A patch of protein that mixes acidic and basic side chains poses an awkward problem: a binder must pair each charge without crowding a like one, and must find scraps of nonpolar surface in between. The site here was such a patch, formed by strands and loops of a Streptomyces MDMPI C-terminal domain-containing protein, and the binder was a nanobody. Nothing was measured at the bench, and all structures and binding effects are computed predictions.

Target sequence: MHRYDAEAARGGTPSPIAPDFAVDGIDELLRGFHARSRSRLRSEEPRVLRVRAVDAGPDAVWTVRLSAEPPVTVRTAEGPAEAELSGPADRLYLALWNRTEVPRVTGDASLAALWRERAGI

Starting nanobody: QVQLVESGGGLVQAGGSLRLSCAASGFTFGIVAMRWYRQAPGKEREWVAAIFVGDGATYYADSVKGRFTISRDNAKNTVYLQMNSLKPEDTAVYYCNVNAWINEENSRRYWGQGTQVTVSA

The predicted pose of the binder on its target:
Amino acid sequence: MHRYDAEAARGGTPSPIAPDFAVDGIDELLRGFHARSRSRLRSEEPRVLRVRAVDAGPDAVWTVRLSAEPPVTVRTAEGPAEAELSGPADRLYLALWNRTEVPRVTGDASLAALWRERAGI
Amino acid sequence: QVQLVESGGGLVQAGGSLRLSCAASGFTFGIVAMRWYRQAPGKEREWVAAIFVGDGATYYADSVKGRFTISRDNAKNTVYLQMNSLKPEDTAVYYCNVNAWINEENSRRYWGQGTQVTVSA
Repeated sequence: MHRYDAEAARGGTPSPIAPDFAVDGIDELLRGFHARSRSRLRSEEPRVLRVRAVDAGPDAVWTVRLSAEPPVTVRTAEGPAEAELSGPADRLYLALWNRTEVPRVTGDASLAALWRERAGI
Repeated sequence: QVQLVESGGGLVQAGGSLRLSCAASGFTFGIVAMRWYRQAPGKEREWVAAIFVGDGATYYADSVKGRFTISRDNAKNTVYLQMNSLKPEDTAVYYCNVNAWINEENSRRYWGQGTQVTVSA
């Protein structure tokens, strides 16, 4: 987010964020920021959300356990999920910061709406 | 194909106990949340308890905390709800649930047939 905004502020079309860099940003957002008590991302009943960067290899996938507690995120594609937020890593990164629309939402759309409403930084 | 079969409901006096079972099949018993819901006559179905069957983490609605215990037996693909100190307000049909994204086209909420619990004053 910050680097993308800084590049845009220099008065040009932003450079694409490298997939590895975007994946690191997604990981820090999901497993760092949203794992803390400051995150507002909560679901009274437990829910399972998957996040997948489709252009960054098979390991660029996160499974987010939502509950009344801070989310717990594991880097895995295993098991069922109720919804998936997916797309190219750079676009997905911006979408998870609520700067753009999520490139693709599959499954229960209410989880994408929950993200939009509660995952603001 | 996902199947959920509840059992163990019945009639019990207030202050009594019941143990519900939910036998599950047709999905990988891993990083998934299995849930109990209940529906009283004239009311919406409400969430009661959940368990992440992989690590055993449990969650409860406020109305049942301290009285109900959800547990699992992964060898039997079965989830249990031990209900103690039952009150007339606990009278409902109890449903077992898993929400699963089986493939890109099918994000499904799977329910059992339900089991009636009746708590007499």

Residues are numbered sequentially along each chain, with no antibody numbering scheme. The target offered acidic Glu44, Glu45, Glu78 and Glu82, basic Arg47, Arg50 and Arg65, and nonpolar Pro46, Val48, Pro80 and Ala81. The nanobody met these with all three CDR loops and with its framework residues Tyr37 and Trp47. Each mutant was made from, and compared with, the best design so far, called the template.

The A57P change in CDR2 was expected to reduce affinity greatly. The binder's Ala57 had only grazed target Arg65, yet with proline no reliable pose emerged. Proline restricts the backbone and removes an amide hydrogen, so it may have distorted the loop.

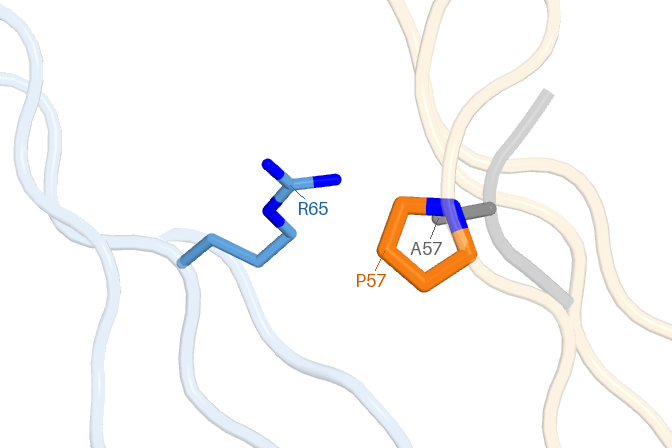
A57P overlaid on the template's pose near Arg65, with the old side chain gray, the new one orange and the target blue. Here and below, any dashes link polar atoms that lie close in one sampled model; the discussion ignores those that don't recur across predictions.

With S107H in CDR3, computed binding stayed about level. Like serine, histidine hydrogen-bonded to the backbone of target Glu82 and lay against target Gly107. It added packing on Glu82 and Asp108, but the pose moved and the binder's Phe52 left target Arg65, so gains and losses may have cancelled. Serine was retained.

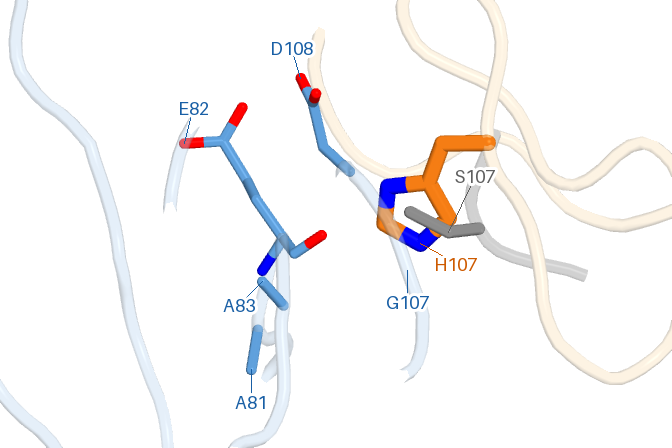
S107H beside target Ala81, Glu82, Ala83, Gly107 and Asp108.

W101Y, also in CDR3, was expected to enhance affinity. Tryptophan had made a backbone hydrogen bond with target Ala81 and packed on Ala81, Glu84 and Thr106, whereas tyrosine merely brushed Ala81 and Gly107. These local contacts do not explain the gain. The smaller ring may have let the binder settle differently, since its Phe52 now reached target Pro80 and Glu82. This mutant became the template.

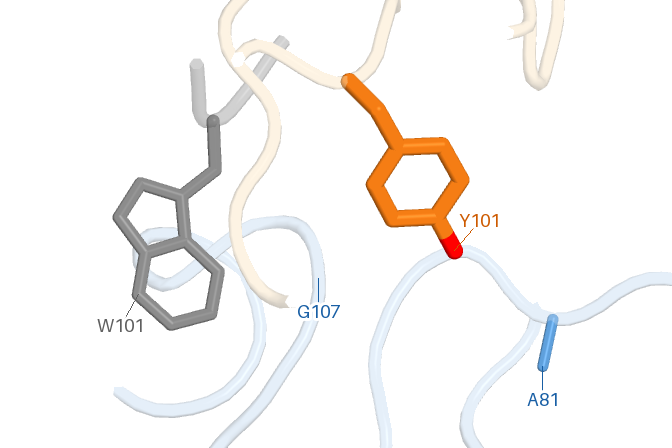
W101Y near target Ala81 and Gly107, with the old binder laid onto the new pose.

Computed binding fell sharply with F52A in CDR2. The phenylalanine had covered target Val48, Pro80 and Glu82, and without it the binder found no dependable pose. A methyl group probably could not span the surface that the ring had buried.

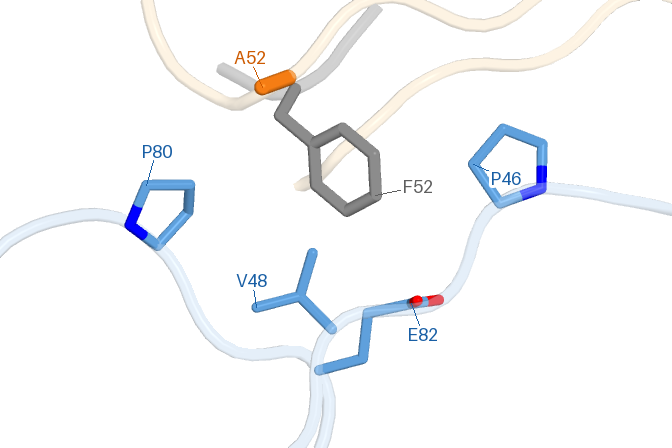
F52A overlaid on the template's pose, with target Pro46, Val48, Pro80 and Glu82.

Combining R35Y, F52Y and E105W also sent computed binding far down, and left the pose uncertain. In the template, Arg35 of CDR1 had formed salt bridges with target Glu45 and Glu82, and Glu105 of CDR3 with target Arg104. Aromatic replacements could keep none of these charge pairs, while Tyr52 added a hydroxyl to a packing ring. The blame could not be assigned to any one change.

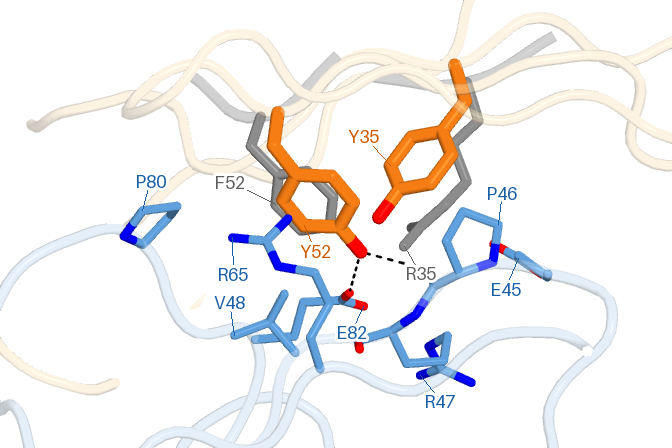
F52Y and R35Y among target residues including Glu45, Pro46, Val48 and Glu82.

The mutant carrying A57S, N99F and S107G was expected to enhance affinity greatly. Ser57 hydrogen-bonded to target Arg65, where alanine had held no steady contact. In CDR3, Asn99 had scarcely reached the target, but Phe99 lay across Pro80, Ala81 and Glu82, a plausible fit of a flat ring to a partly nonpolar loop. Gly107 gave up serine's hydrogen bonds to the backbone of target Gly107 and Asp108. The pose shifted, bringing the binder's Ile31 onto target Gly79 and Pro80. No change could be credited alone, and all three passed into the new template.

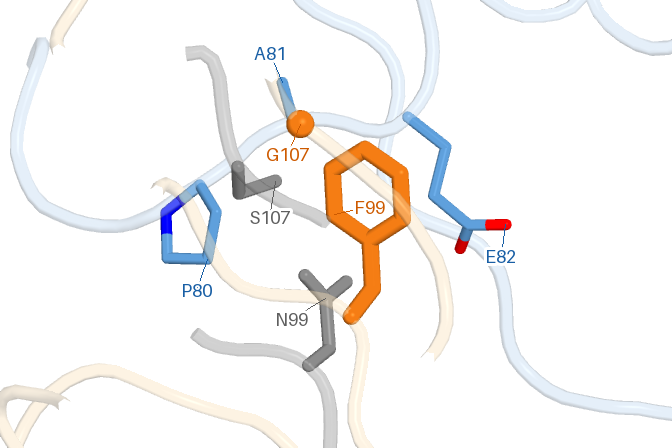
N99F and S107G with target Pro80, Ala81 and Glu82, the old binder laid onto the new pose.

R109G in CDR3 brought a large drop in computed binding. Arginine had formed salt bridges with target Glu45 and Glu82, despite lying near the like charge of Arg47. Glycine made no lasting contact, and the binder's Ile31 slid off target Gly79 and Pro80. The attraction to the glutamates apparently outweighed the nearby repulsion.

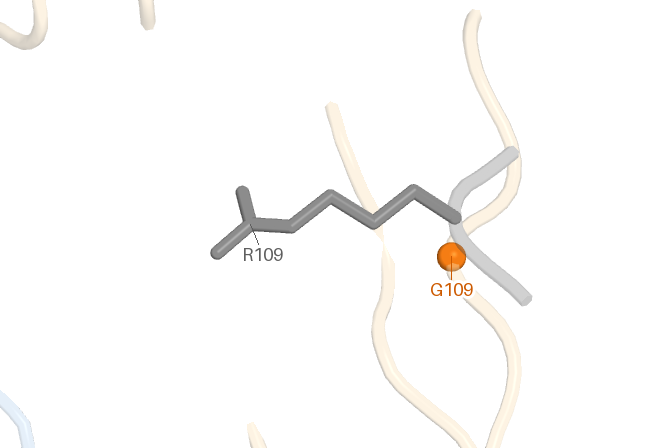
R109G with the old binder laid onto the new pose, and no target residue near enough to draw.

D55E in CDR2 was expected to reduce affinity severely. Aspartate had made a salt bridge with target Arg65, and although glutamate kept the charge, no trustworthy pose resulted. The extra methylene may have misplaced the carboxylate or disturbed the loop, a reminder that a conservative change still alters geometry.

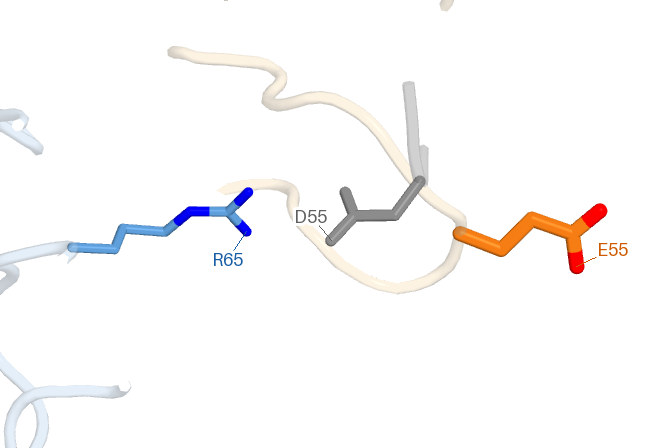
D55E overlaid on the template's pose beside target Arg65.

When F52L, S57R and Y101H were made together, computed binding went down steeply. Leu52 kept target Val48 but lost the ring's contacts with Pro46 and Arg65. Arg57 replaced a hydrogen bond to target Arg65 with a positive charge beside it, and His101 still bonded to the backbone of target Ala81 but no longer packed on Pro80. Repulsion and thinner packing could both have contributed.

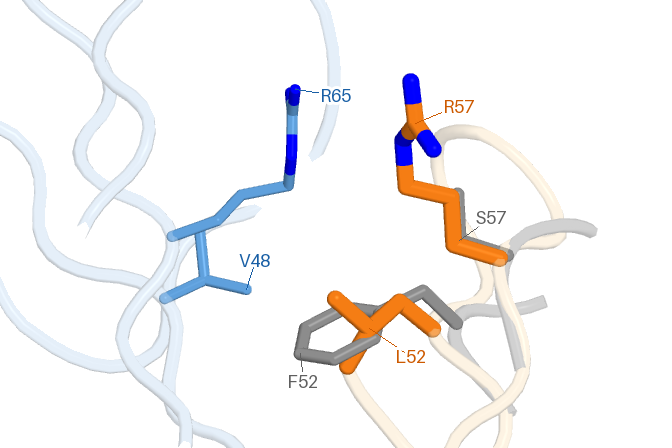
F52L and S57R near target Val48 and Arg65, with the old binder laid onto the new pose.

A large reduction in affinity was predicted for D55W with Y59K and A100I. Trp55 rested on target Thr63 and Arg65 but could not form the salt bridge. Tyr59 of CDR2 had packed on target Pro46, Arg65 and Ser67 and hydrogen-bonded to Arg65, while lysine kept only Pro46. Ile100 lost even alanine's faint touch on target Pro80. Stripping polar partners from Arg65 was a likely, though unisolated, cause.

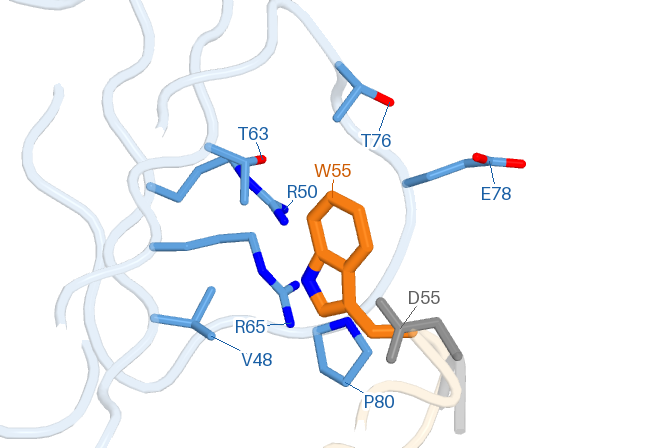
D55W among target residues including Thr63 and Arg65, with the old binder laid onto the new pose.

S57H, F99N and Y101K together lowered computed binding substantially. His57 only skimmed target Arg65, without serine's hydrogen bond. Asn99 touched target Glu82 but not Pro80 or Ala81, and Lys101 held the backbone of Ala81 without covering Pro80. With the binder's Ile31 also displaced, the target's Pro80 lost much of its nonpolar cover, which may have accounted for part of the decline.

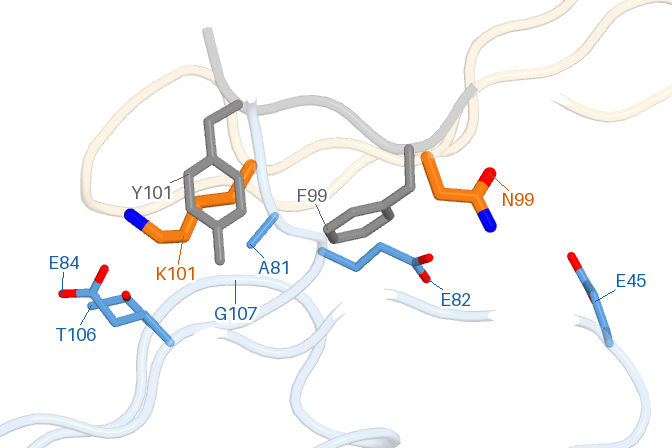
Y101K and F99N near target residues including Ala81 and Glu82, with the old binder laid onto the new pose.

F52M on its own was expected to reduce affinity markedly. Phenylalanine in this template sat on target Pro46, Val48 and Arg65, but methionine went to Pro80 instead, and the binder's Ile31 and Val32 lost their hold there. Being hydrophobic was seemingly not enough, and the rigid, flat shape of the ring probably mattered too.

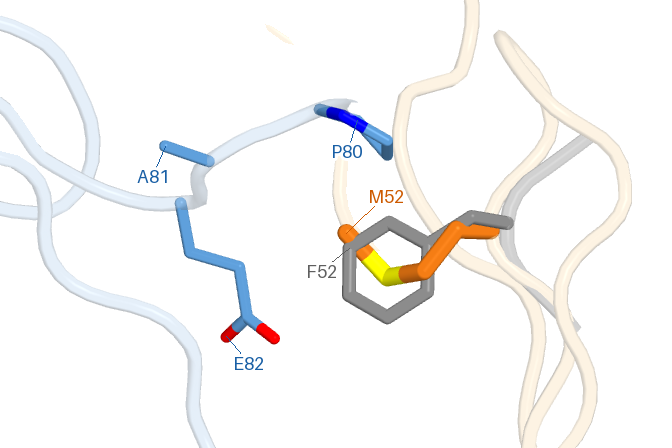
F52M near target Pro80, Ala81 and Glu82, with the old binder laid onto the new pose.

For Y59R, computed binding went down, though less drastically. Arginine preserved the packing on target Pro46, but lost Ser67 and exchanged tyrosine's hydrogen bond to Arg65 for a meeting of like charges. The pose shifted as well. Together with the earlier lysine, this suggested that a cation was poorly suited to this position.

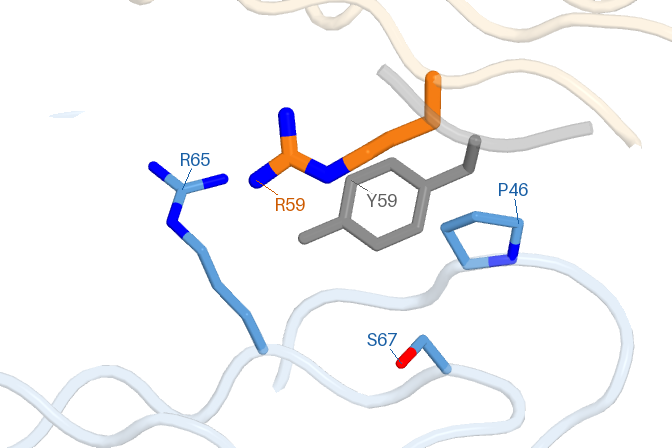
Y59R with target Pro46, Arg65 and Ser67.

The combination of R35F, F52S and F99Y was expected to reduce affinity heavily. No convincing pose was found, so the new contacts were unknown. Phe35 could not replace arginine's salt bridges or its hydrogen bond to the backbone of target Pro46, and Ser52 lacked the packing ring. Those losses could have masked any effect of the hydroxyl on Tyr99.

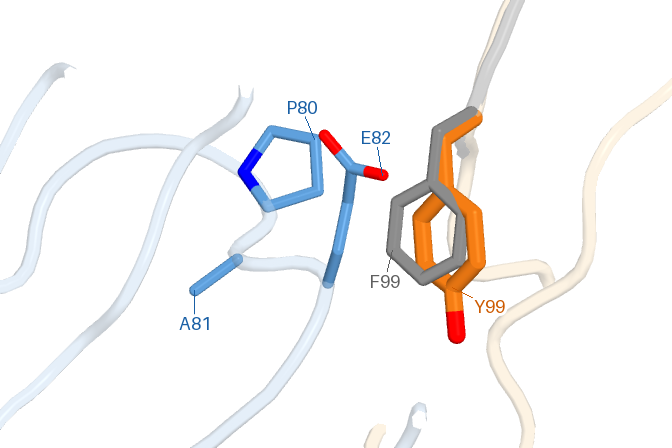
F99Y overlaid on the template's pose, with target Pro80, Ala81 and Glu82.

Computed binding dropped a long way with R109V. Like glycine before it, valine made no steady contact, leaving target Glu45 and Glu82 without this partner. Because a branched side chain also failed, the earlier result probably reflected the loss of arginine's charge and reach more than glycine's flexibility.

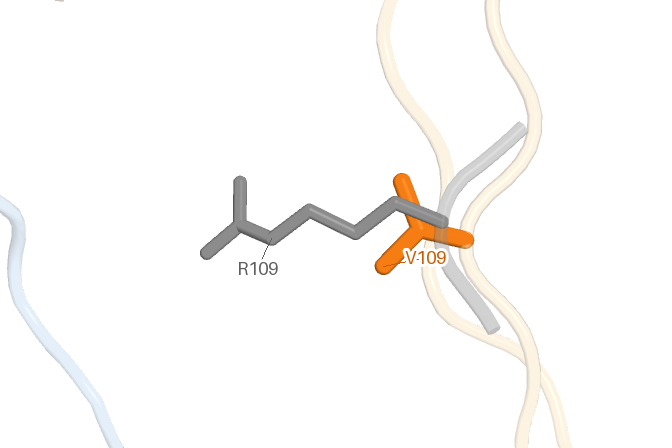
R109V with the old binder laid onto the new pose, and no target residue within drawing range.

V32T, D55S and R109K were jointly expected to reduce affinity by a wide margin. Thr32 in CDR1 extended valine's contact with target Pro80 to Ala81 and Glu82, but Ser55 hardly reached Arg65. Lys109 stayed near target Arg47 while forming no salt bridge with Glu45 or Glu82. Arginine's broad guanidinium group may span these acids better than lysine's amine, although the other changes confounded the comparison.

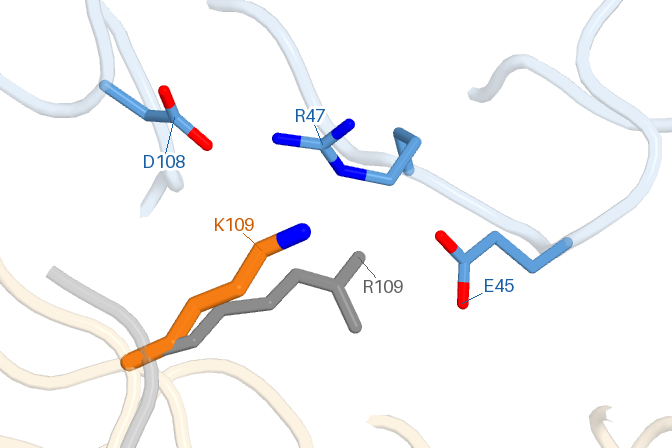
R109K near target Glu45, Arg47 and Asp108, with the old binder laid onto the new pose.

The best design overall carried A57S, N99F, W101Y and S107G. Its computed binding was far above that of the start, and its interface was modelled with moderate confidence.

Final nanobody: QVQLVESGGGLVQAGGSLRLSCAASGFTFGIVAMRWYRQAPGKEREWVAAIFVGDGSTYYADSVKGRFTISRDNAKNTVYLQMNSLKPEDTAVYYCNVFAYINEENGRRYWGQGTQVTVSA

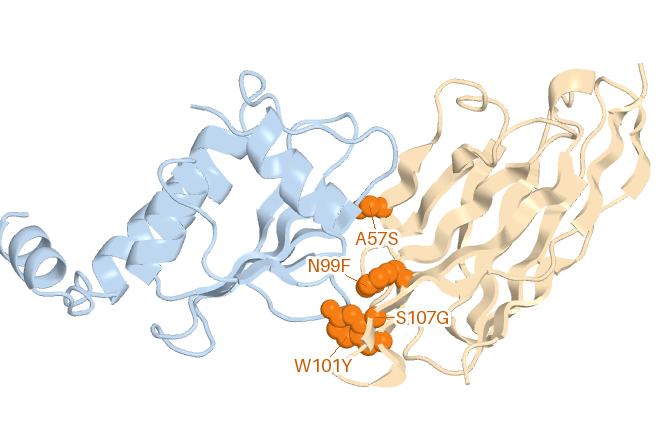
The final complex, with the target pale blue, the binder pale orange and side chains that differ from the start as orange spheres.

The predictions favored a binder that answered each part of the site in kind. Target Glu45 and Glu82 called for arginine at binder position 109 and probably at 35, which was never changed alone. Target Arg65 was best met by short, acidic Asp55 and the hydroxyls of Ser57 and Tyr59. On the nonpolar surface, the predictions favored Phe52 over target Pro46 and Val48, and Phe99 and Tyr101 against the Pro80 loop, joined there by the binder's Ile31 and Val32. Framework Tyr37 and Trp47 supported the interface around target Glu45, but went untested. The changes to avoid were positive charges near target Arg65, proline at 57, longer side chains at 55, and giving up the ring at 52 or the arginine at 109.